Substitutions in an antibody Fv against ribosomal protein L17

The surface this antibody covers on 50S ribosomal protein L17 is mostly helical, with a loop at its edge and hydrophobic side chains lying among charged ones. All structures and outcomes described here are computed predictions, and none has been measured.

Target: MKHSLSLKKLNRKTSHRLSLFKNLTHSLITRERIYICFVKAKSLRKVIEPIITHSKKKTVANIRTVMEQLNNESCVRKVFNILGPRYLQTKGGYIHIIKSHIRKGDKAVVSMVELI

Starting Fv: VH: QVQLVQSGAEVKKPGSSVKVSCKASGGIIRNYIISWVRQAPGQGLEWMGWIVPRFGIANYAQKFQGRVIITADESSNTAYMELNSLKSEDTAVYYCAKIANDDDYYGLIGDFPAMDIWGQGTMVTVSS VL: DIVLTQTPLSLPVSLGDQASISCRSSQSDEDYDGSEGFHWYLQKPGQSPKLLIYKASNRASGVPDRFSGSGSGTDFTLKISRVEAEDLGVYFCSQGGDDGKYTFGAGTKLELK

Predicted complex (target, then binder):
């Protein structure tokens, strides 16, 4: 029924997660294809898709918002100049998550996350 | 306080291009948004576009989309506006202007800040 | 695109008169406060435009308190309580839209009778 561990990890690990997802977001923007566990892949989708949506309109407000979320000038430059225009006519669903393999040690599902 | 110093007047033939420069003095252009506005003789102001030099992001008025290119060079502390396929109707004074930024109270005001510092203008005359 | 309609286009005055300039915006989006991106500029003869009022009602640095701006939604007004000679010139309203683009009104020439 309830995943109380999720609430605990949200509260206890907030700054670590923001840092982790920020790095994963930068990697996905830069490389457009990365391999991470499926659970992280679903969470990364929720972070990256609003960023791409904001990048479709070049306004001061959207640039500030995306810079605050990314804190990386190179990624902001790519998102507004390349990804935003690329997905201008697409209503959400900018990434692909494909299960790739199962990791031997911990049996985690590794997924490929890819910009469409 | 920052000042915007523009390049000198130009006379161009129809079908050619012009590139007007806008150098920041007393400030660092990567910290600004630079807007371009023109004014034909005896006419009103017409917004052309802006650039965010820090991120290389430019936005253009629909009228000029495809004919104007706005750029910036951080190493020379200069923004540029290039207008292609010139016509006699492009005869105007071209201004650069700084959009108010986060370093003063204008930059804290909303999502559509004012143009607080203006260059001296550059006269571009298009005639055969 | 936003269309800004300024009235009047020419406003003859005597020194010491009160002057009032109107600007109406075609922007009607309930999700935007039109005043947040609404500004007034003054261009004196032979000069570049200068910022006068920002965010509809805030005076720029060095602007005398005889200038006041008001309005919200789509209707904006600039008032000068007592016109001085240095106030003569062309007044432009401006507004930024939700697409990051700016528009100017056609201008109002404040001139002596």
């Amino acid at each position: 029924m309830k995943h109380s561990l999720s609430l605990k990890k949200l509260n206890r690990k907030t700054s670590h997660r923001l840092s982790l997802f920020k790095n994963l977001t930068h990697s996905l923007i830069t490389r457009e294809r990365i391999y991470i566990c499926f659970v992280k892949a679903k969470s990364l989708r929720k972070v990256i898709e609003p960023i791409i949506t904001h990048s479709k309109k070049k306004t001061v407000a959207n640039i500030r918002t995306v810079m605050e979320q990314l804190n990386n000038e190179s990624c902001v430059r790519k998102v507004f100049n390349i990804l935003g225009p690329r997905y201008l006519q697409t209503k959400g669903g900018y990434i692909h998550i494909i299960k790739s393999h199962i990791r031997k040690g911990d049996k985690a599902v590794v997924s490929m996350v890819e910009l469409i | 306080q920052v000042q915007l110093v523009q390049s000198g007047a130009e006379v161009k033939k129809p079908g050619s291009s012009v590139k007007v420069s806008c150098k920041a003095s007393g400030g660092i252009i990567r910290n600004y948004i630079i807007s371009w506005v023109r004014q034909a003789p005896g006419q009103g102001l017409e917004w052309m576009g802006w650039i965010v030099p820090r991120f290389g992001i430019a936005n253009y008025a629909q009228k000029f989309q495809g004919r104007v290119i706005i750029t910036a060079d951080e190493s020379s502390n200069t923004a540029y506006m290039e207008l292609n396929s010139l016509k006699s109707e492009d005869t105007a004074v071209y201004y650069c202007a700084k959009i108010a930024n986060d370093d003063d109270y204008y930059g804290l005001i909303g999502d559509f800040p004012a143009m607080d510092i203006w260059g001296q203008g550059t006269m571009v005359t298009v005639s055969s | 695109d936003i269309v800004l309609t300024q009235t009047p286009l020419s406003l003859p005055v005597s020194l010491g008169d009160q002057a009032s300039i109107s600007c109406r915006s075609s922007q009607s989006d309930e999700d935007y406060d039109g005043s947040e991106g609404f500004h007034w500029y003054l261009q004196k003869p032979g000069q570049s435009p200068k910022l006068l009022i920002y965010k509809a009602s805030n005076r720029a640095s060095g602007v005398p308190d005889r200038f006041s701006g008001s309005g919200s939604g789509t209707d904006f007004t600039l008032k000068i309580s007592r016109v001085e000679a240095e106030d003569l010139g062309v007044y432009f309203c401006s507004q930024g839209g939700d697409d990051g683009k700016y528009t100017f009104g056609a201008g109002t020439k404040l001139e002596l009778k």

Binder residues are marked HC (heavy chain) or LC (light chain), and unmarked residues belong to the target. Numbering runs sequentially along each chain. Each mutant is made from, and compared with, the best design so far, called the template.

What happens with HC Ile57 to Val, HC Ile109 to Gly and HC Pro113 to Ala?

Result: The mutant ranks better and becomes the template. In CDR-H2, HC Val57 still rests against Lys58, Ile63 and Phe80. In CDR-H3, HC Ala113 gives up proline's contact with Val60, but HC Gly109 and HC Leu108 gain backbone hydrogen bonds to Arg64, and HC Tyr106 reaches Met67. A more flexible loop may settle more easily, though no substitution can be credited alone.

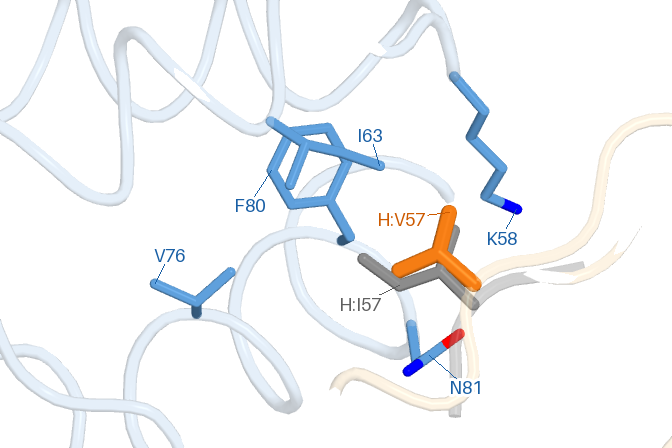
HC Ile57 (gray) to Val (orange), with target Lys58, Ile63 and Phe80 in blue. Here and below, any dashes link polar atoms that lie close in one sampled model; some don't hold up in repeat predictions, and the text doesn't count them.

How do HC Pro53 to Ala, HC Gly56 to Ala and HC Asn59 to Phe fare, all in CDR-H2?

Result: This mutant ranks worse. HC Ala56 gains a backbone hydrogen bond to Asn81, but HC Ala53 loses one to Arg77. HC Phe59 leans on Lys58 without the amide that bonded to its backbone.

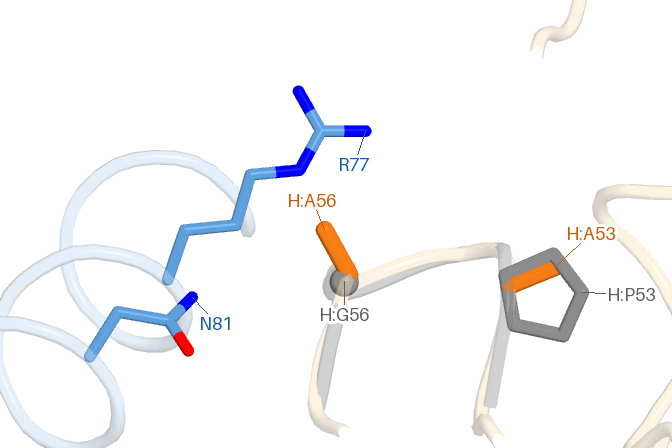
HC Gly56 to Ala and HC Pro53 to Ala, beside Arg77 and Asn81.

What about HC Gly56 to Glu, LC Asp99 to Tyr and LC Gly100 to Lys?

Result: It ranks worse. HC Glu56 lies against Arg77, seemingly a good charge match. However, both CDR-L3 positions lose their light touch around Thr59, and HC Asp111 loses its hydrogen bonds to the backbone of Val60 and Ala61.

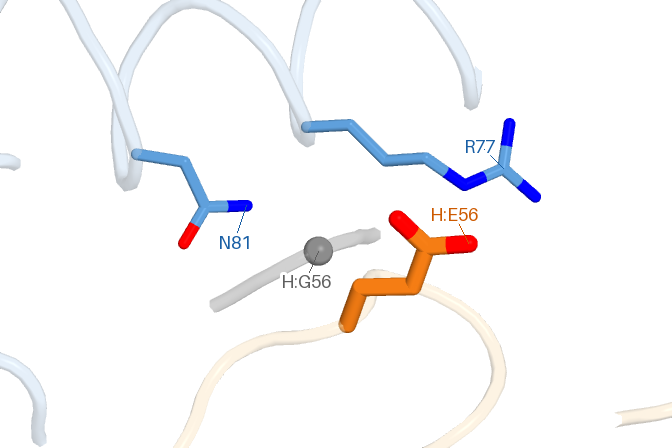
HC Gly56 to Glu, near Arg77 and Asn81.

What follows from HC Pro53 to Arg, LC Asp98 to Phe and LC Gly100 to Lys?

Result: The design ranks far worse, and its placement is too uncertain to read contacts from. The original residues sit near Arg77, Lys57 and Thr59, so a more positive binder may be repelled there.

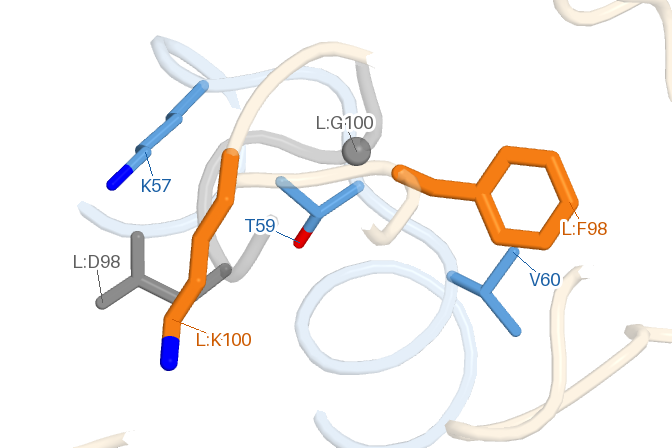
LC Asp98 to Phe and LC Gly100 to Lys, overlaid on the template's pose near Lys57, Thr59 and Val60.

How about HC Ile33 to Val, LC Asp29 to Thr and LC Gly97 to Ser?

Result: This combination ranks better and is carried forward as the template. In CDR-H1, the shorter HC Val33 only grazes Val60, where isoleucine packed. Neither LC position holds a lasting contact before or after, and HC Gly109 loses its bond to Arg64. The contacts do not explain the gain.

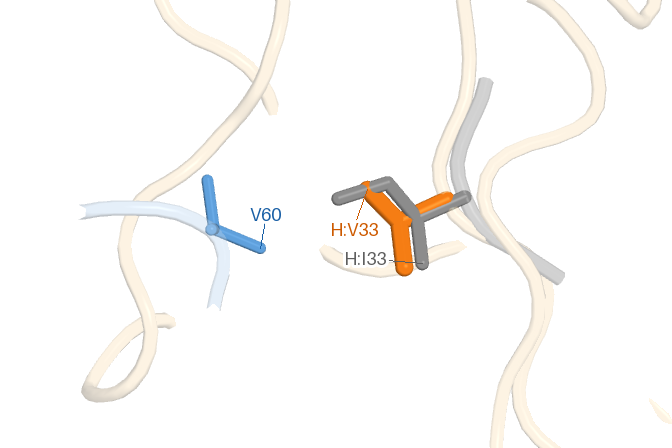
HC Ile33 to Val, next to Val60.

What do HC Phe55 to Met, HC Gly56 to Trp and HC Ala58 to His do?

Result: Together they rank far worse. The HC Phe55 ring covers Ile63, Met67, Glu73 and Val76, a largely hydrophobic patch. Methionine misses Ile63 and loses the backbone bond to Asn81. HC Trp56 meets Arg77, HC His58 stays marginal, and CDR-H3 loses packing from HC Tyr106 and HC Leu108.

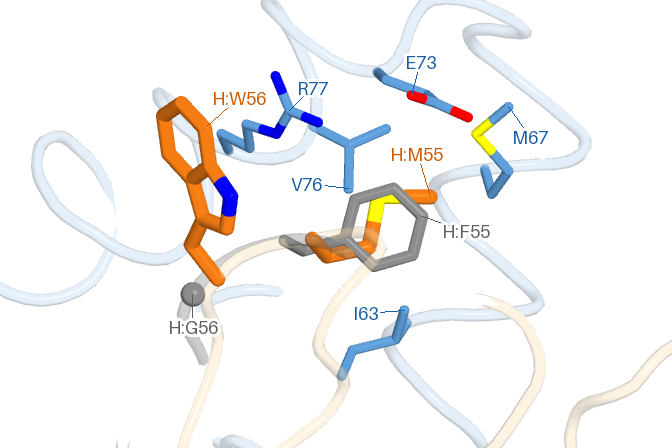
HC Phe55 to Met and HC Gly56 to Trp, with Ile63, Met67 and Arg77.

Where do HC Trp50 to Phe, HC Tyr106 to Ala and HC Asp111 to Glu lead?

Result: The mutant ranks far worse. Tryptophan spans Lys58, Thr59 and Val60, a stretch the smaller ring hardly reaches, and alanine falls short of Met67. HC Glu111 keeps its charge but not the bonds to the Val60 and Ala61 backbone, suggesting that length matters there.

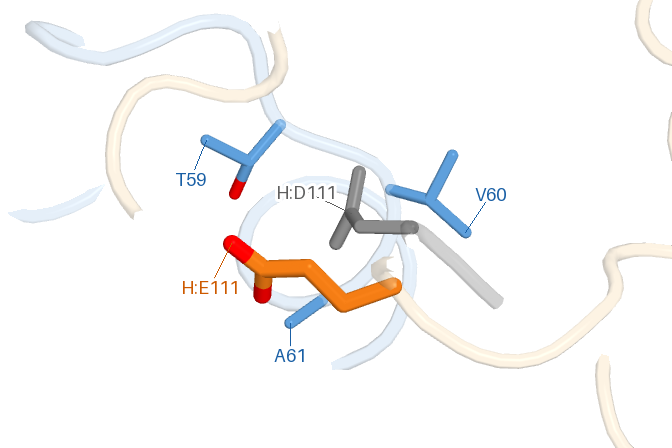
HC Asp111 to Glu, beside Thr59, Val60 and Ala61.

What if the substitutions are HC Arg54 to Gly, HC Phe55 to Tyr and LC Asp98 to Asn?

Result: This set ranks far worse. HC Tyr55 and LC Asn98 keep their predecessors' contacts, but glycine removes the salt bridge and packing with Glu73, a plausible cost. HC Tyr106 also leaves Met67, and HC Leu108 leaves Val60.

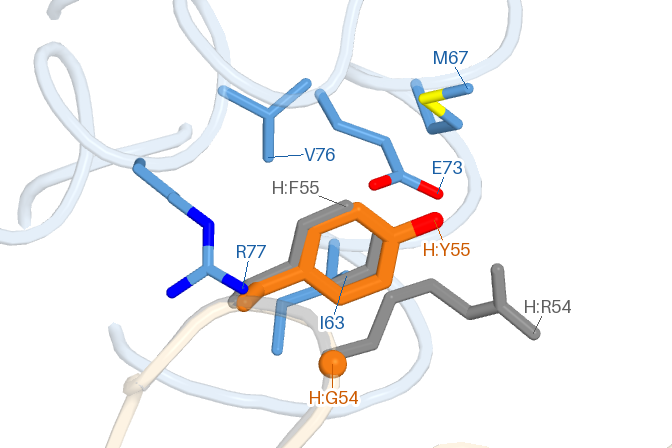
HC Phe55 to Tyr and HC Arg54 to Gly, with Met67, Glu73 and Arg77.

How does HC Phe55 to Tyr fare alongside HC Asp102 to Tyr and HC Leu108 to Val?

Result: It ranks worse. HC Tyr55 and HC Val108 preserve the existing contacts, while neutral HC Tyr102 cannot form aspartate's salt bridge with Arg64. That lost charge pair is the likeliest cause.

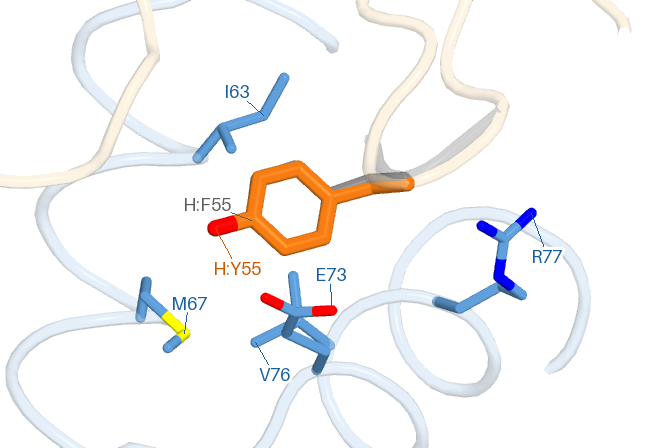
HC Phe55 to Tyr, among Ile63, Met67, Glu73 and Val76.

What comes of HC Val33 to Arg, HC Trp50 to Val and HC Gly56 to Tyr?

Result: The design ranks worse. HC Arg33 presses against Val60 and HC Tyr56 makes a backbone bond to Asn81, but HC Val50 keeps none of tryptophan's contacts. The gains seem not to replace that broad ring.

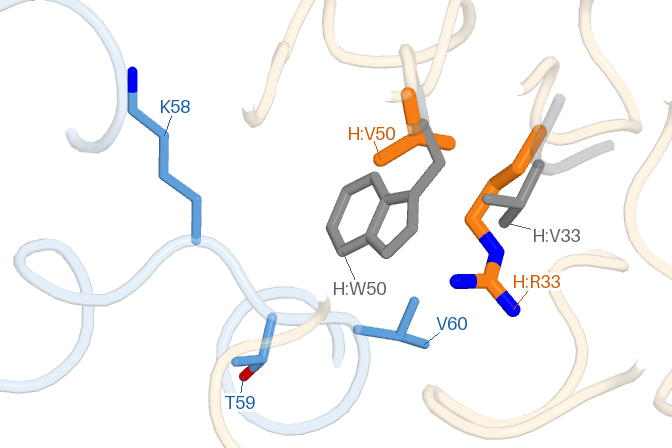
HC Trp50 to Val and HC Val33 to Arg, by Lys58, Thr59 and Val60.

And HC Gly109 to Asn, HC Gly110 to Gln and LC Gly100 to Lys?

Result: This mutant ranks worse. The new amides only brush Arg64, and LC Lys100 finds no partner. HC Leu108 gains packing, but HC Asp111 lets go of Thr59 and Val60, perhaps because replacing the glycines reshapes the loop.

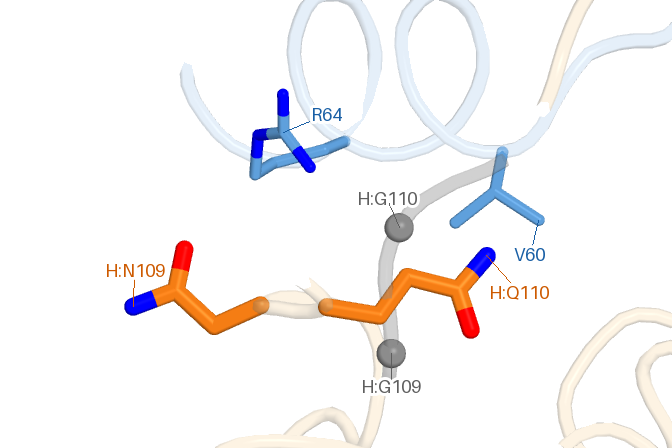
HC Gly110 to Gln and HC Gly109 to Asn, near Val60 and Arg64.

What is the effect of HC Arg54 to Trp, HC Tyr105 to Leu and HC Leu108 to Tyr?

Result: They rank far worse. Tryptophan hydrogen-bonds to Glu73 but has no charge for a salt bridge. CDR-H3 also loses much of its hold, with HC Leu105 off Arg64 and Glu68, HC Tyr108 off Val60 and Arg64, and HC Tyr106 off Met67.

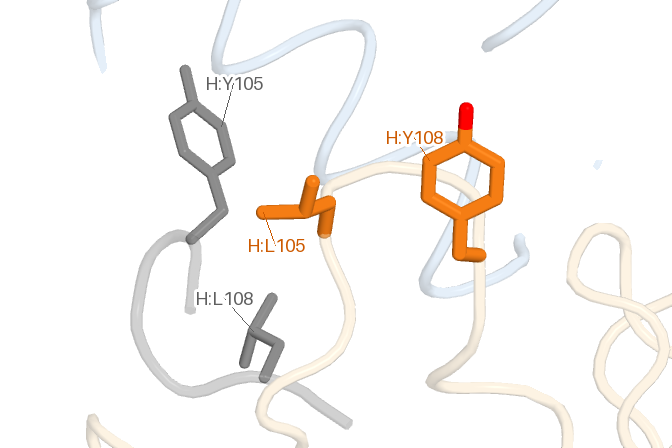
HC Leu108 to Tyr and HC Tyr105 to Leu, with the template overlaid on the mutant's pose.

How do HC Phe55 to Ser, HC Val57 to Thr and HC Tyr106 to Asp compare?

Result: The mutant ranks far worse, with no reliable placement on the target. The original side chains cover Ile63, Met67, Val76 and Phe80, and small polar or charged groups probably suit that oily surface poorly.

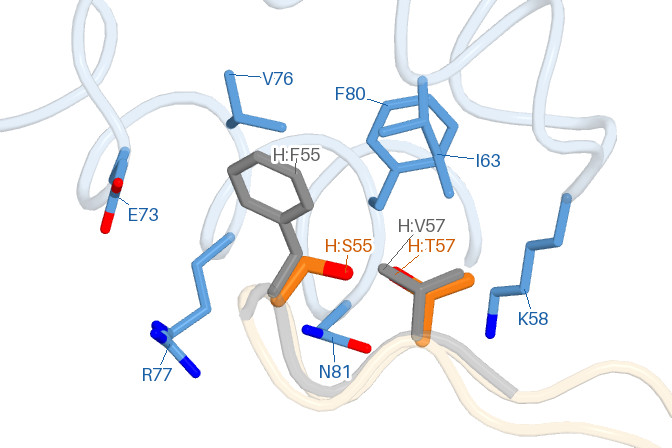
HC Phe55 to Ser and HC Val57 to Thr, overlaid on the template's pose near Ile63, Val76 and Phe80.

At the same positions, what about HC Phe55 to Tyr, HC Val57 to Phe and HC Tyr106 to Leu?

Result: These also rank far worse. HC Phe57 extends to Val76 and Arg77, yet HC Tyr55 loses the Asn81 bond, HC Val52 leaves Ile63 and HC Leu106 misses Met67. The added bulk may displace its neighbors.

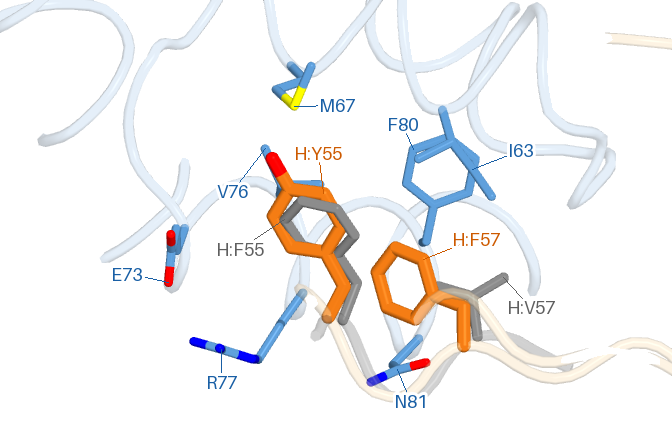
HC Phe55 to Tyr and HC Val57 to Phe, with Ile63, Val76, Arg77 and Phe80.

What happens with HC Arg30 to Glu, HC Tyr105 to Gln and HC Gly110 to Asn?

Result: The mutant ranks about the same, so the template stays. HC Glu30 loses the salt bridge with Glu73, HC Gln105 leaves Arg64 and Glu68, and HC Asn110 remains peripheral. New contacts may compensate, as HC Trp50 reaches Ile63 while HC Leu108 and HC Gly109 engage Arg64 further.

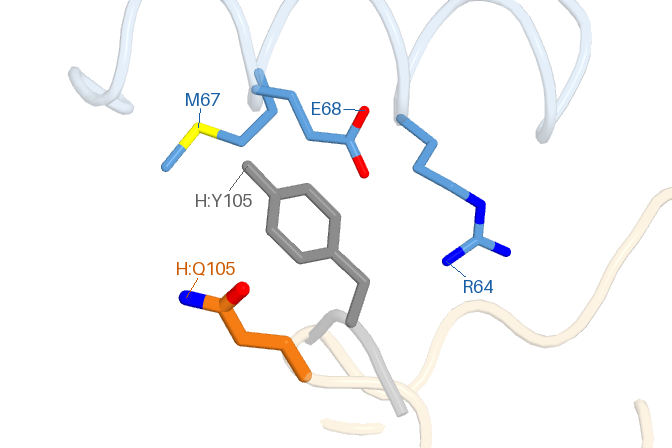
HC Tyr105 to Gln, near Arg64, Met67 and Glu68.

What do HC Gly56 to Met, HC Val57 to Ala and LC Asp99 to His bring?

Result: This design ranks far worse. Alanine appears too small to keep valine's packing against Lys58, Ile63 and Phe80. HC Met56 and LC His99 only skim the target, and HC Asp111 detaches from Thr59 and Val60.

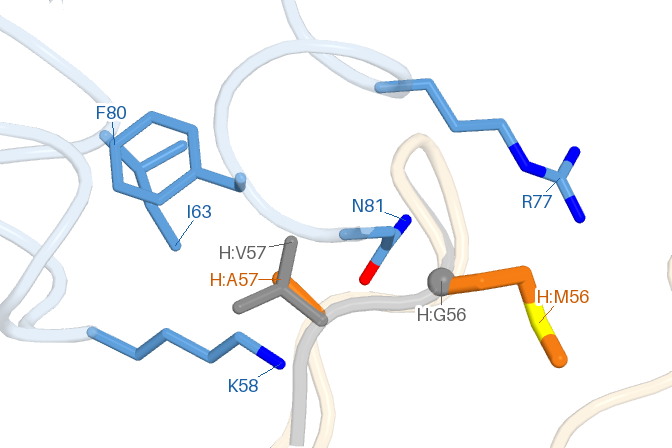
HC Val57 to Ala and HC Gly56 to Met, with Lys58, Ile63, Phe80 and Asn81.

The best design overall is the fifth mutant, which ranks far better than the start and has a confidently predicted interface. It carries HC Ile33 to Val, HC Ile57 to Val, HC Ile109 to Gly, HC Pro113 to Ala, LC Asp29 to Thr and LC Gly97 to Ser.

Final Fv: VH: QVQLVQSGAEVKKPGSSVKVSCKASGGIIRNYVISWVRQAPGQGLEWMGWIVPRFGVANYAQKFQGRVIITADESSNTAYMELNSLKSEDTAVYYCAKIANDDDYYGLGGDFAAMDIWGQGTMVTVSS VL: DIVLTQTPLSLPVSLGDQASISCRSSQSTEDYDGSEGFHWYLQKPGQSPKLLIYKASNRASGVPDRFSGSGSGTDFTLKISRVEAEDLGVYFCSQGSDDGKYTFGAGTKLELK

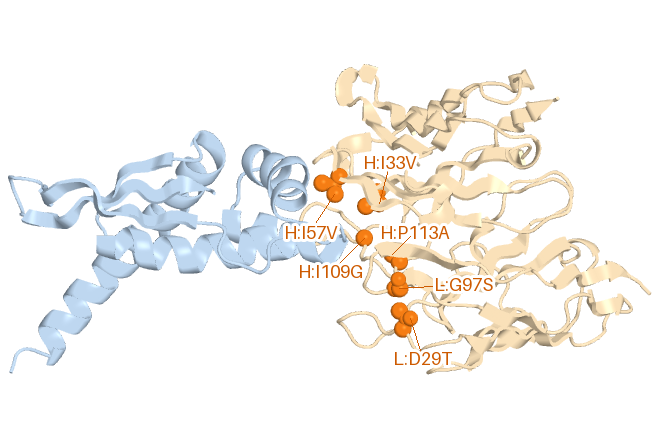
The final complex, with the target pale blue, the binder pale orange and the substituted side chains as orange spheres.

Because substitutions always come in groups, the preferences of single positions are inferences. The predictions favor hydrophobic cover from the heavy chain: a broad ring at HC Trp50 over Lys58 to Val60, HC Phe55 and a mid-sized HC Val57 around Ile63, HC Tyr106 on Met67 and HC Leu108 on Val60. Every mutant that loses the HC Tyr106 contact ranks far worse.

Around that core, they favor a positive HC Arg54 for Glu73, a negative HC Asp102 for Arg64 and a short HC Asp111 for the Val60 and Ala61 backbone. HC Arg30 and HC Tyr105 look more replaceable. They disfavor adding a side chain at HC Gly56, placing a very small or bulky one at HC Val57, putting lysine at LC Gly100, or trading the hydrophobic core for polar groups.